The binder covered a surface of the glycine cleavage system H protein formed by two stretches of strand, their adjoining loops and a short helical region. This surface combined exposed valine, phenylalanine and proline side chains with several acidic residues, a lysine and accessible backbone groups.

Target sequence: MSNVPTELKYALSHEWVRADGDGVYSVGITEHAQELLGDMVFVDLPEVGSDVSAGSDCAVAESVKAASDIYAPISGEIVAVNTELENSPELVNSAPYTDGWLFSIKAADESELDNLLDADAYLAAIEE

Starting minibinder, 93 residues: SSEVEELIANTYGIAATHVEQKSKSPEELEKHIKMLENIFDKMFKLVEEKGPENIDEDELSEKYTEGLTVISKKENLEEAIKEFEEIVLSVFQ

Here is the predicted structure of the unmutated complex.
């Protein structure tokens, strides 16, 4: 059974979203996504203070064989990025839900979370 | 063939990006980029000599990943680039 934490929300493009309080949400990629990409060698993160729109690409995760765009799961302002990934991109593989987080968004419209999948729906989608 | 050429080009781009982010001066950046260019010139010559169809793409990808991890993690960039060279050229030995 794939590790799909039940407290998170998910996008079909394989981003997870964790509520951090005060309208701030952490974003990363799922265990399933990091398995598909392979060993991470570089992560291109958005700039703190920039605005993102739900569904727009804002980051890139790269292995030597593949690059994948990371899409903002909700609209808002980037308020933090995981600077440890500059030297340790493999944290995305080893700890995708914890130390491998990518960025945090201050949500512009929290109702956009209603468009995301819960864990059961995401698990069903990746099983086809 | 095009998969091997694509792996090489992607790896150069990633390595150059790390070097640009970690170099402390324009002089240091120029030195380190020249080191990378020399390494990749050697790799292209070895690929041409061996034939791209005779190169194990999985082994190449594994060595590139190992080498780029060294560049991302090591504090001493010059030492990291030298170790990168040893790792990636080992595919051709």
């Amino acid at each position: 059974m794939s590790n799909v934490p039940t407290e998170l929300k998910y996008a079909l493009s394989h981003e997870w979203v964790r509520a951090d309080g005060d309208g701030v949400y952490s974003v990363g990629i799922t265990e399933h996504a990091q398995e598909l990409l392979g060993d991470m060698v570089f992560v291109d993160l958005p700039e703190v203070g920039s605005d993102v729109s739900a569904g727009s690409d804002c980051a890139v995760a790269e292995s030597v064989k593949a690059a994948s765009d990371i899409y903002a799961p909700i609209s808002g302002e980037i308020v933090a990025v995981n600077t440890e990934l500059e030297n340790s991109p493999e944290l995305v593989n080893s700890a995708p839900y914890t130390d491998g987080w990518l960025f945090s968004i201050k949500a512009a419209d929290e109702s956009e979370l209603d468009n995301l999948l819960d864990a059961d729906a995401y698990l069903a989608a990746i099983e086809e | 063939s095009s998969e091997v050429e694509e792996l090489i080009a992607n790896t150069y781009g990633i390595a150059a990006t790390h070097v640009e982010q970690k170099s402390k001066s324009p002089e240091e950046l120029e030195k380190h980029i020249k080191m990378l260019e020399n390494i990749f010139d050697k790799m292209f010559k070895l690929v041409e000599e061996k034939g791209p169809e005779n190169i194990d793409e999985d082994e190449l990808s594994e060595k590139y990943t190992e080498g780029l991890t060294v560049i991302s993690k090591k504090e001493n960039l010059e030492e990291a680039i030298k170790e990168f060279e040893e790792i990636v050229l080992s595919v051709f030995q």

All structures and effects on binding were computed rather than measured, and may be mistaken. Each variant was made from, and compared with, the best design up to that point, called the reference.

## Variant 1: N10T+D58V

N10T in binder helix 1 was combined with D58V in helix 3. The starting design could not be placed reliably on the target, so neither original residue had assignable contacts. The variant was predicted to bind worse and was set aside. Its placement was also uncertain, leaving the decline unexplained.

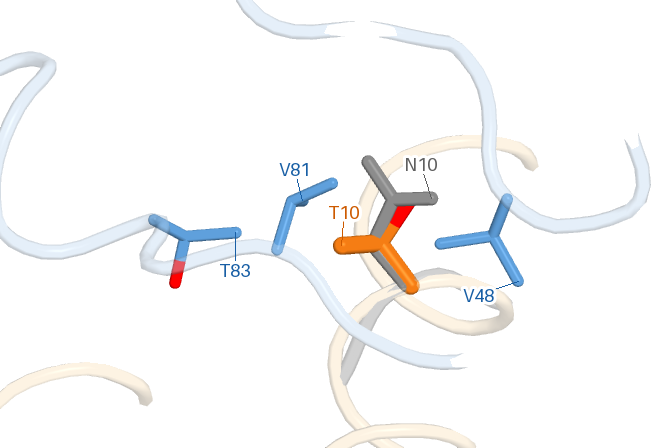
N10T is shown near target V48, V81 and T83, with the old binder laid onto the new pose, the old side chain gray, the new one orange and target residues blue. These views use one predicted model apiece and draw its polar contacts as dashes; a bond that most other predictions lack is treated as absent in the text.

## Variant 2: Y64L

Leucine replaced binder Y64, a helix 3 residue with no assignable contacts. The model suggested higher affinity, and Y64L entered the reference. The binder now adopted a defined pose, although L64 only grazed target V64. Removing the tyrosine may have helped the helix settle against this nonpolar spot.

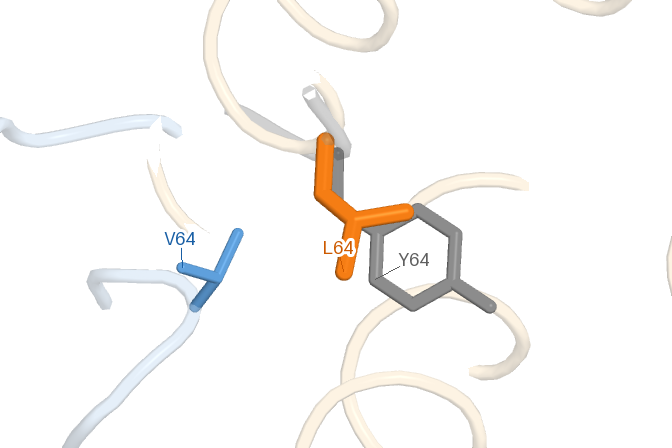
Binder Y64L is shown beside target V64.

## Variant 3: T65I

Binder T65, which rested against target V41 from helix 3, became isoleucine. The predicted hold on the target was far weaker, and threonine was kept. No reliable pose remained, suggesting that the site tolerated either the extra bulk or the loss of the hydroxyl poorly.

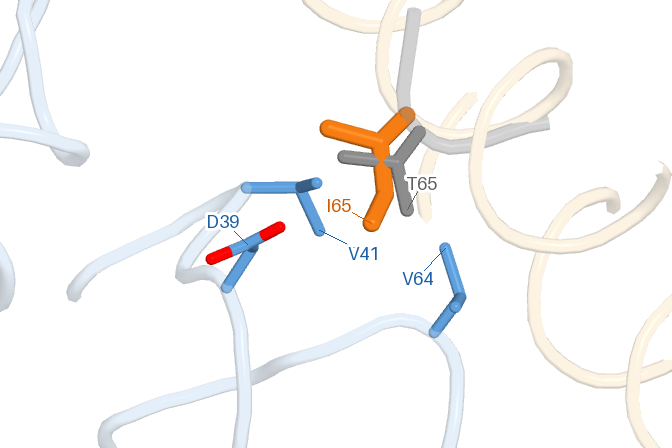
T65I is shown with target D39, V41 and V64.

## Variant 4: T17K

In binder helix 1, T17 lay against target F42 and was replaced by lysine. A large enhancement of computed binding followed, and T17K was carried forward. K17 kept the F42 contact and formed a salt bridge with target E62, while binder S72 gained packing against target N87. Lysine probably suited the site because its methylenes could cover the ring while its charge reached the acid.

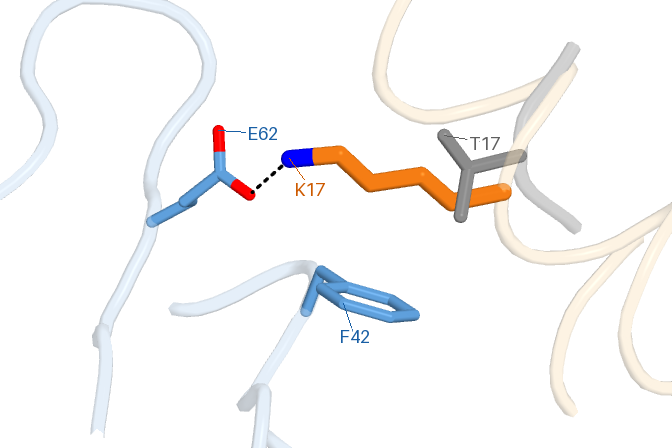
T17K is shown with target F42 and E62.

## Variant 5: L68K

Binder L68, another helix 3 contact of target V41, became lysine. Predicted affinity fell sharply, and leucine was retained. The binder could no longer be placed with confidence, plausibly because a charge was costly to bury against valine.

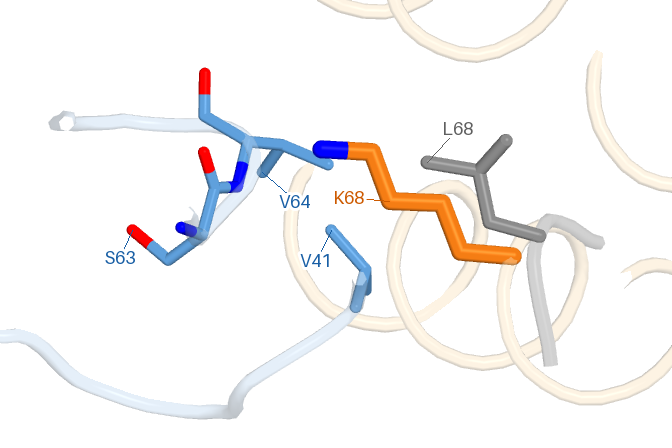
L68K is shown near target V41, S63 and V64, with the variant laid onto the earlier design's pose.

## Variant 6: T65I

T65I was tested again, now in the reference containing K17, where binder T65 still contacted target V41. This variant was predicted to bind far worse and was dropped. I65 touched target D39, V41 and V64, and binder Q21 reached target E86. The added contacts did not compensate, perhaps because a larger nonpolar group crowded the D39 carboxylate.

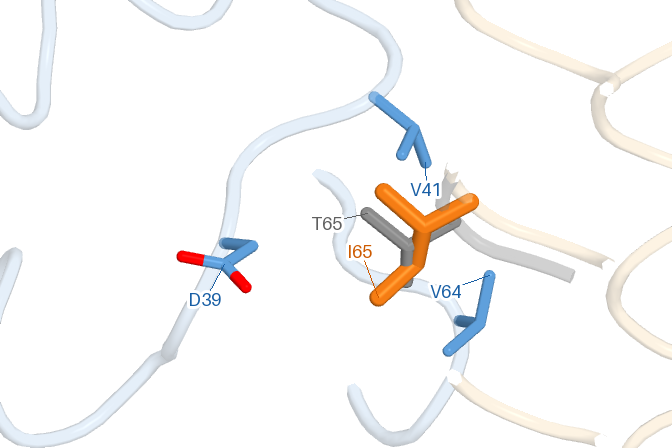
T65I is shown among target D39, V41 and V64.

## Variant 7: N10D+S72A

N10D and S72A altered two binder residues that hydrogen-bonded to the target backbone: N10 at V64, and S72 at N87, against which it also packed. The model put affinity much lower, and neither replacement was kept. No dependable pose emerged. Losing both hydrogen-bond donors was a likely cause, although this variant did not separate their contributions.

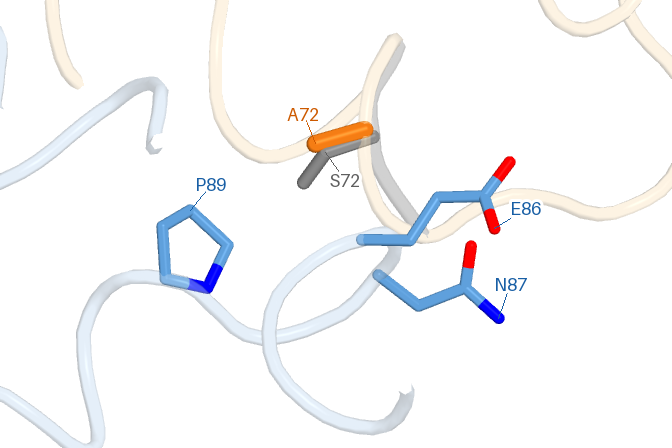
S72A is shown near target E86, N87 and P89, with the variant laid onto the earlier design's pose.

## Variant 8: S61F+T65Y

Aromatic residues replaced binder S61, which lightly brushed target V64 and K65, and binder T65, which contacted target V41. The modelled hold was much weaker, and the reference stood. F61 packed against target V64 and K65, Y65 met target D39 and V41, and binder K22 hydrogen-bonded to target N87. Given the T65I results, bulk at binder position 65 was the likelier liability, but F61 could not be excluded.

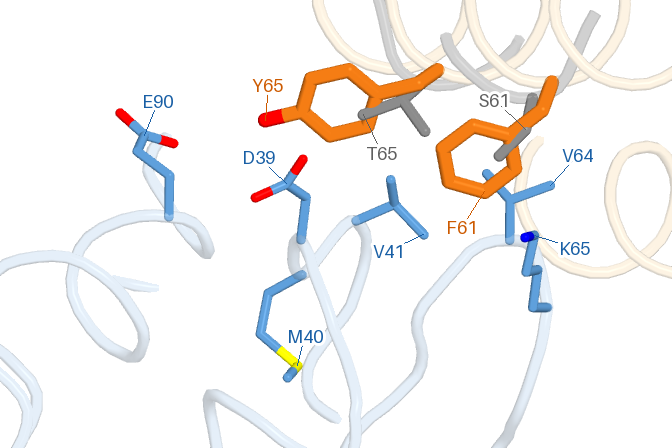
S61F+T65Y is shown with target D39, M40, V41, V64, K65 and E90.

## Variant 9: T65R

Arginine replaced binder T65 at its contact with target V41. Predicted binding was severely impaired, and T65 again stayed. R65 lay against target D39 and V41 and formed a salt bridge with D39, but binder S72 lost its packing on target N87. Even a complementary charge apparently failed to offset the longer side chain.

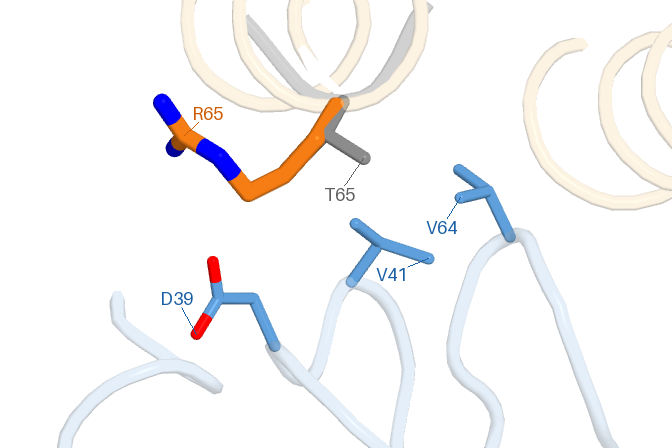
T65R is shown with target D39, V41 and V64.

## Variant 10: H18I+Q21R

H18I and Q21R changed two binder helix 1 residues that touched target F42; H18 also hydrogen-bonded to the backbone of target V41. Computed affinity rose, and both replacements joined the reference. I18 and R21 remained against F42, and R21 added packing on target E86 and a hydrogen bond to the backbone of target V43. These gains may have outweighed the loss of the H18 bond and of the bond from binder S72 to the target N87 backbone, but neither replacement was tested alone.

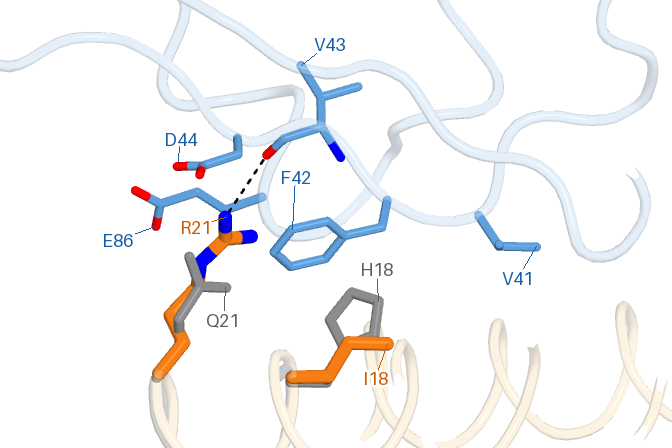
H18I+Q21R is shown with target V41, F42, V43, D44 and E86.

## Variant 11: I18L+L64F

Binder I18, on target F42, became leucine, and binder L64, in marginal contact with target V64, became phenylalanine. The variant was expected to bind about as well as the reference, which was retained. L18 preserved the F42 contact, and F64 sat more fully against V64. Unless opposing effects cancelled, both positions seemed to accept alternative hydrophobic shapes.

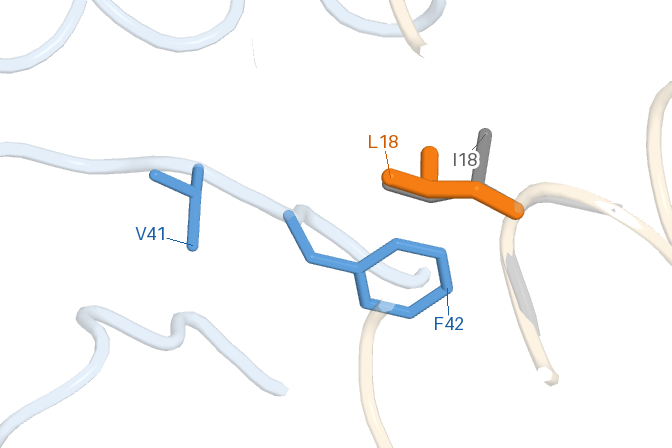
I18L is shown with target V41 and F42.

## Variant 12: L7V+K17R

L7V shortened a binder helix 1 residue that touched target V64 and K65, while K17R altered the partner of target F42 and E62. The model indicated lower affinity, and the pair was discarded. V7 reached only V64, R17 kept both lysine interactions, and binder N10 lost its bond to the V64 backbone. That loss may have mattered more than two gains: a hydrogen bond from binder R21 to the target E86 backbone, and a salt bridge from binder D58 to target K65.

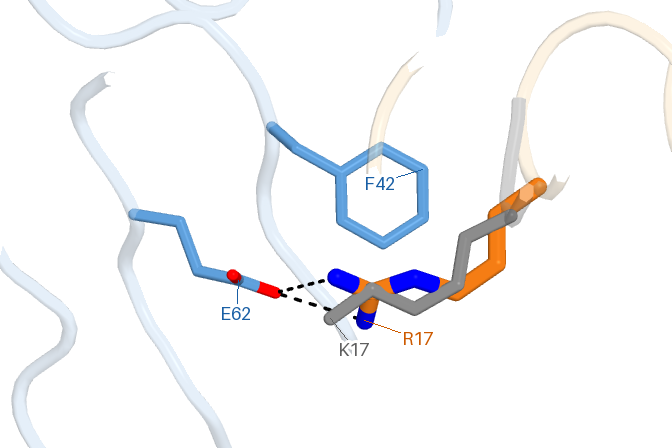
K17R is shown with target F42 and E62.

## Variant 13: N10D

Binder N10, hydrogen-bonded to the backbone of target V64, was changed to aspartate on its own. The predicted hold was weaker, and asparagine was kept. D10 made no persistent target contact, and binder L7 lost touch with target K65. The probable reason was that aspartate, although similar in shape, could not donate a hydrogen bond.

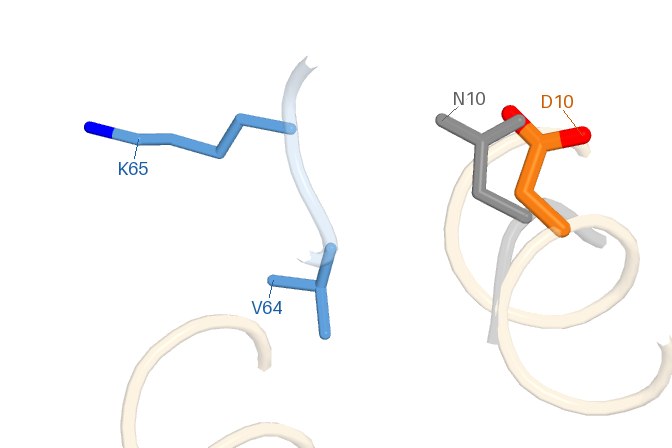
N10D is shown with target V64 and K65.

## Variant 14: S61I+T69L

In binder helix 3, isoleucine replaced S61, which skimmed target V64 and K65, and leucine replaced T69, which had no lasting target contact. Computed binding was enhanced, and this variant became the reference. I61 packed against V64 and K65, while L69 reached target P89. Added nonpolar burial at either or both sites probably accounted for the gain.

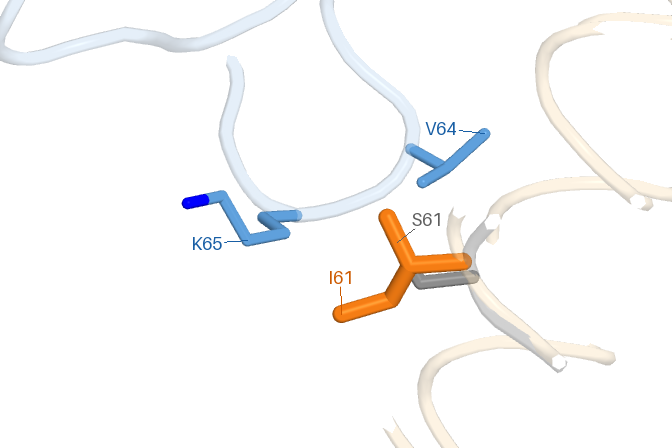
S61I is shown with target V64 and K65.

## Variant 15: L7N

Asparagine replaced binder L7, which lay against target V64 and K65. Predicted affinity was essentially level, and the reference kept leucine. N7 contacted only V64, suggesting that packing on K65 from this position contributed little in this background.

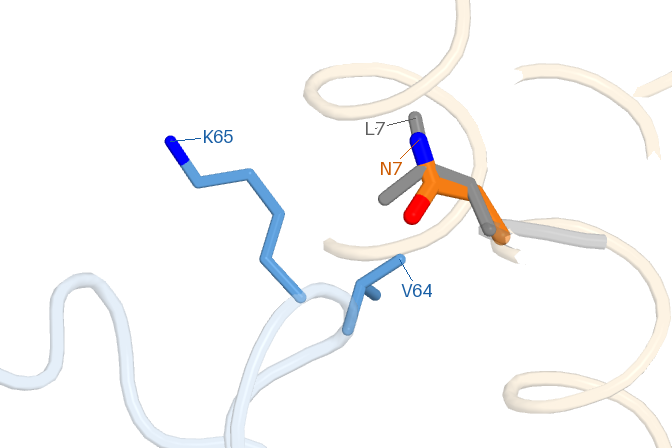
L7N is shown with target V64 and K65.

## Variant 16: I14W

Binder I14, nestled against target V41, F42 and E62 from helix 1, became tryptophan. The variant was predicted to bind far worse and was not retained. W14 touched V41 and E62 but not F42. Binder N10 also lost its backbone hydrogen bond, K17 its salt bridge and R21 its F42 contact, as though the large indole had pushed the helix out of position.

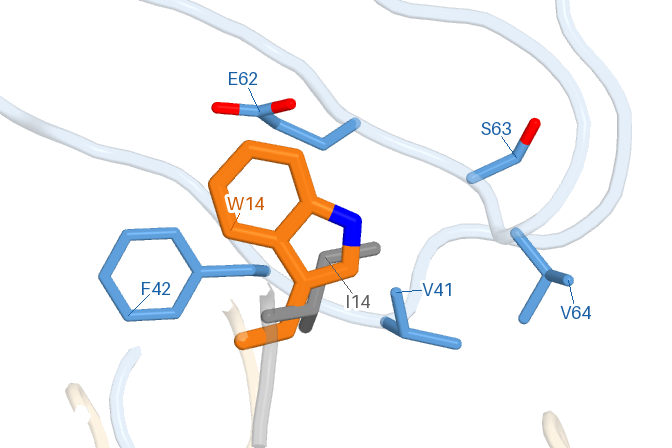
I14W is shown with target V41, F42, E62, S63 and V64.

## Variant 17: I61M+L69N

Binder I61, on target V64 and K65, became methionine, and binder L69, on target P89, became asparagine. The model suggested much lower affinity, and the reference was unchanged. M61 preserved its contacts, whereas N69 left P89 and only brushed target M40 and V41. Binder S72 lost its packing on target N87, and binder K73 its hydrogen bond to target S88. These nearby losses pointed toward L69N, although its effect was not isolated.

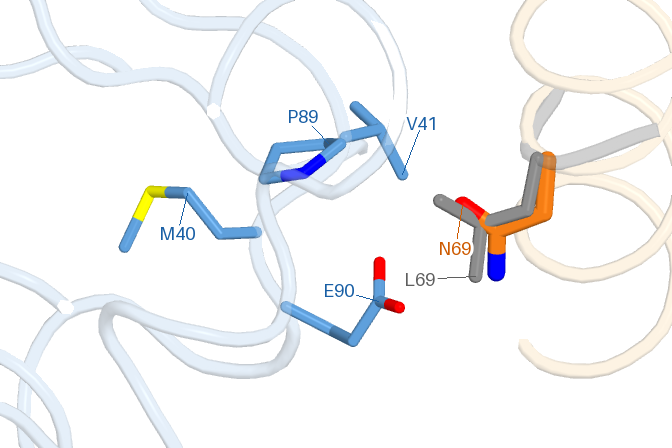
L69N is shown with target M40, V41, P89 and E90.

## Final design and interface preferences

The best design overall was variant 14, carrying T17K+H18I+Q21R+S61I+Y64L+T69L. It had a confidently modelled interface and was predicted to bind far better than the start.

Final sequence: SSEVEELIANTYGIAAKIVERKSKSPEELEKHIKMLENIFDKMFKLVEEKGPENIDEDELIEKLTEGLLVISKKENLEEAIKEFEEIVLSVFQ

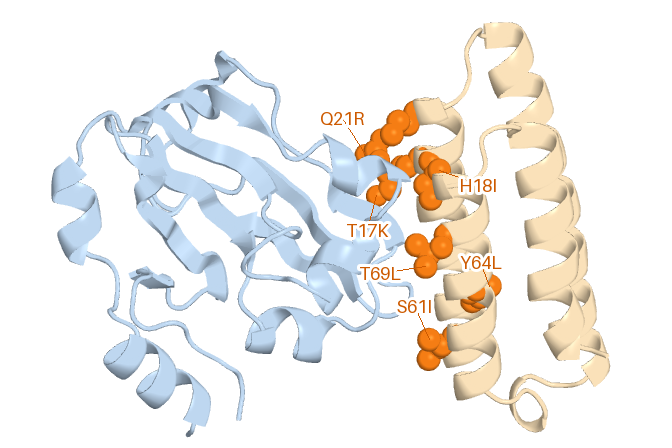
The whole final complex is shown with the target pale blue, the binder pale orange and side chains that differ from the start as orange spheres.

Along binder helix 1, the predictions favored medium-sized hydrophobic residues at positions 14 and 18 against target F42, with polar anchors around them. These were asparagine at 10 for the target V64 backbone, lysine at 17 for target E62, and arginine at 21 for the target V43 backbone. Position 7 tolerated asparagine.

Along binder helix 3, they favored hydrophobic residues at 61 and 64 near target V64, at 68 on target V41 and at 69 on target P89. The small threonine was preferred at 65. Binder S72 rested on target N87, while binder K73 hydrogen-bonded to the N87 backbone and target S88 and formed a salt bridge with target E90.

The predictions disfavored larger residues at binder position 65, tryptophan at 14, lysine at 68 and aspartate at 10. Overall, they favored side chains that fitted the nonpolar surface while preserving the neighboring polar anchors, rather than those that simply added contacts.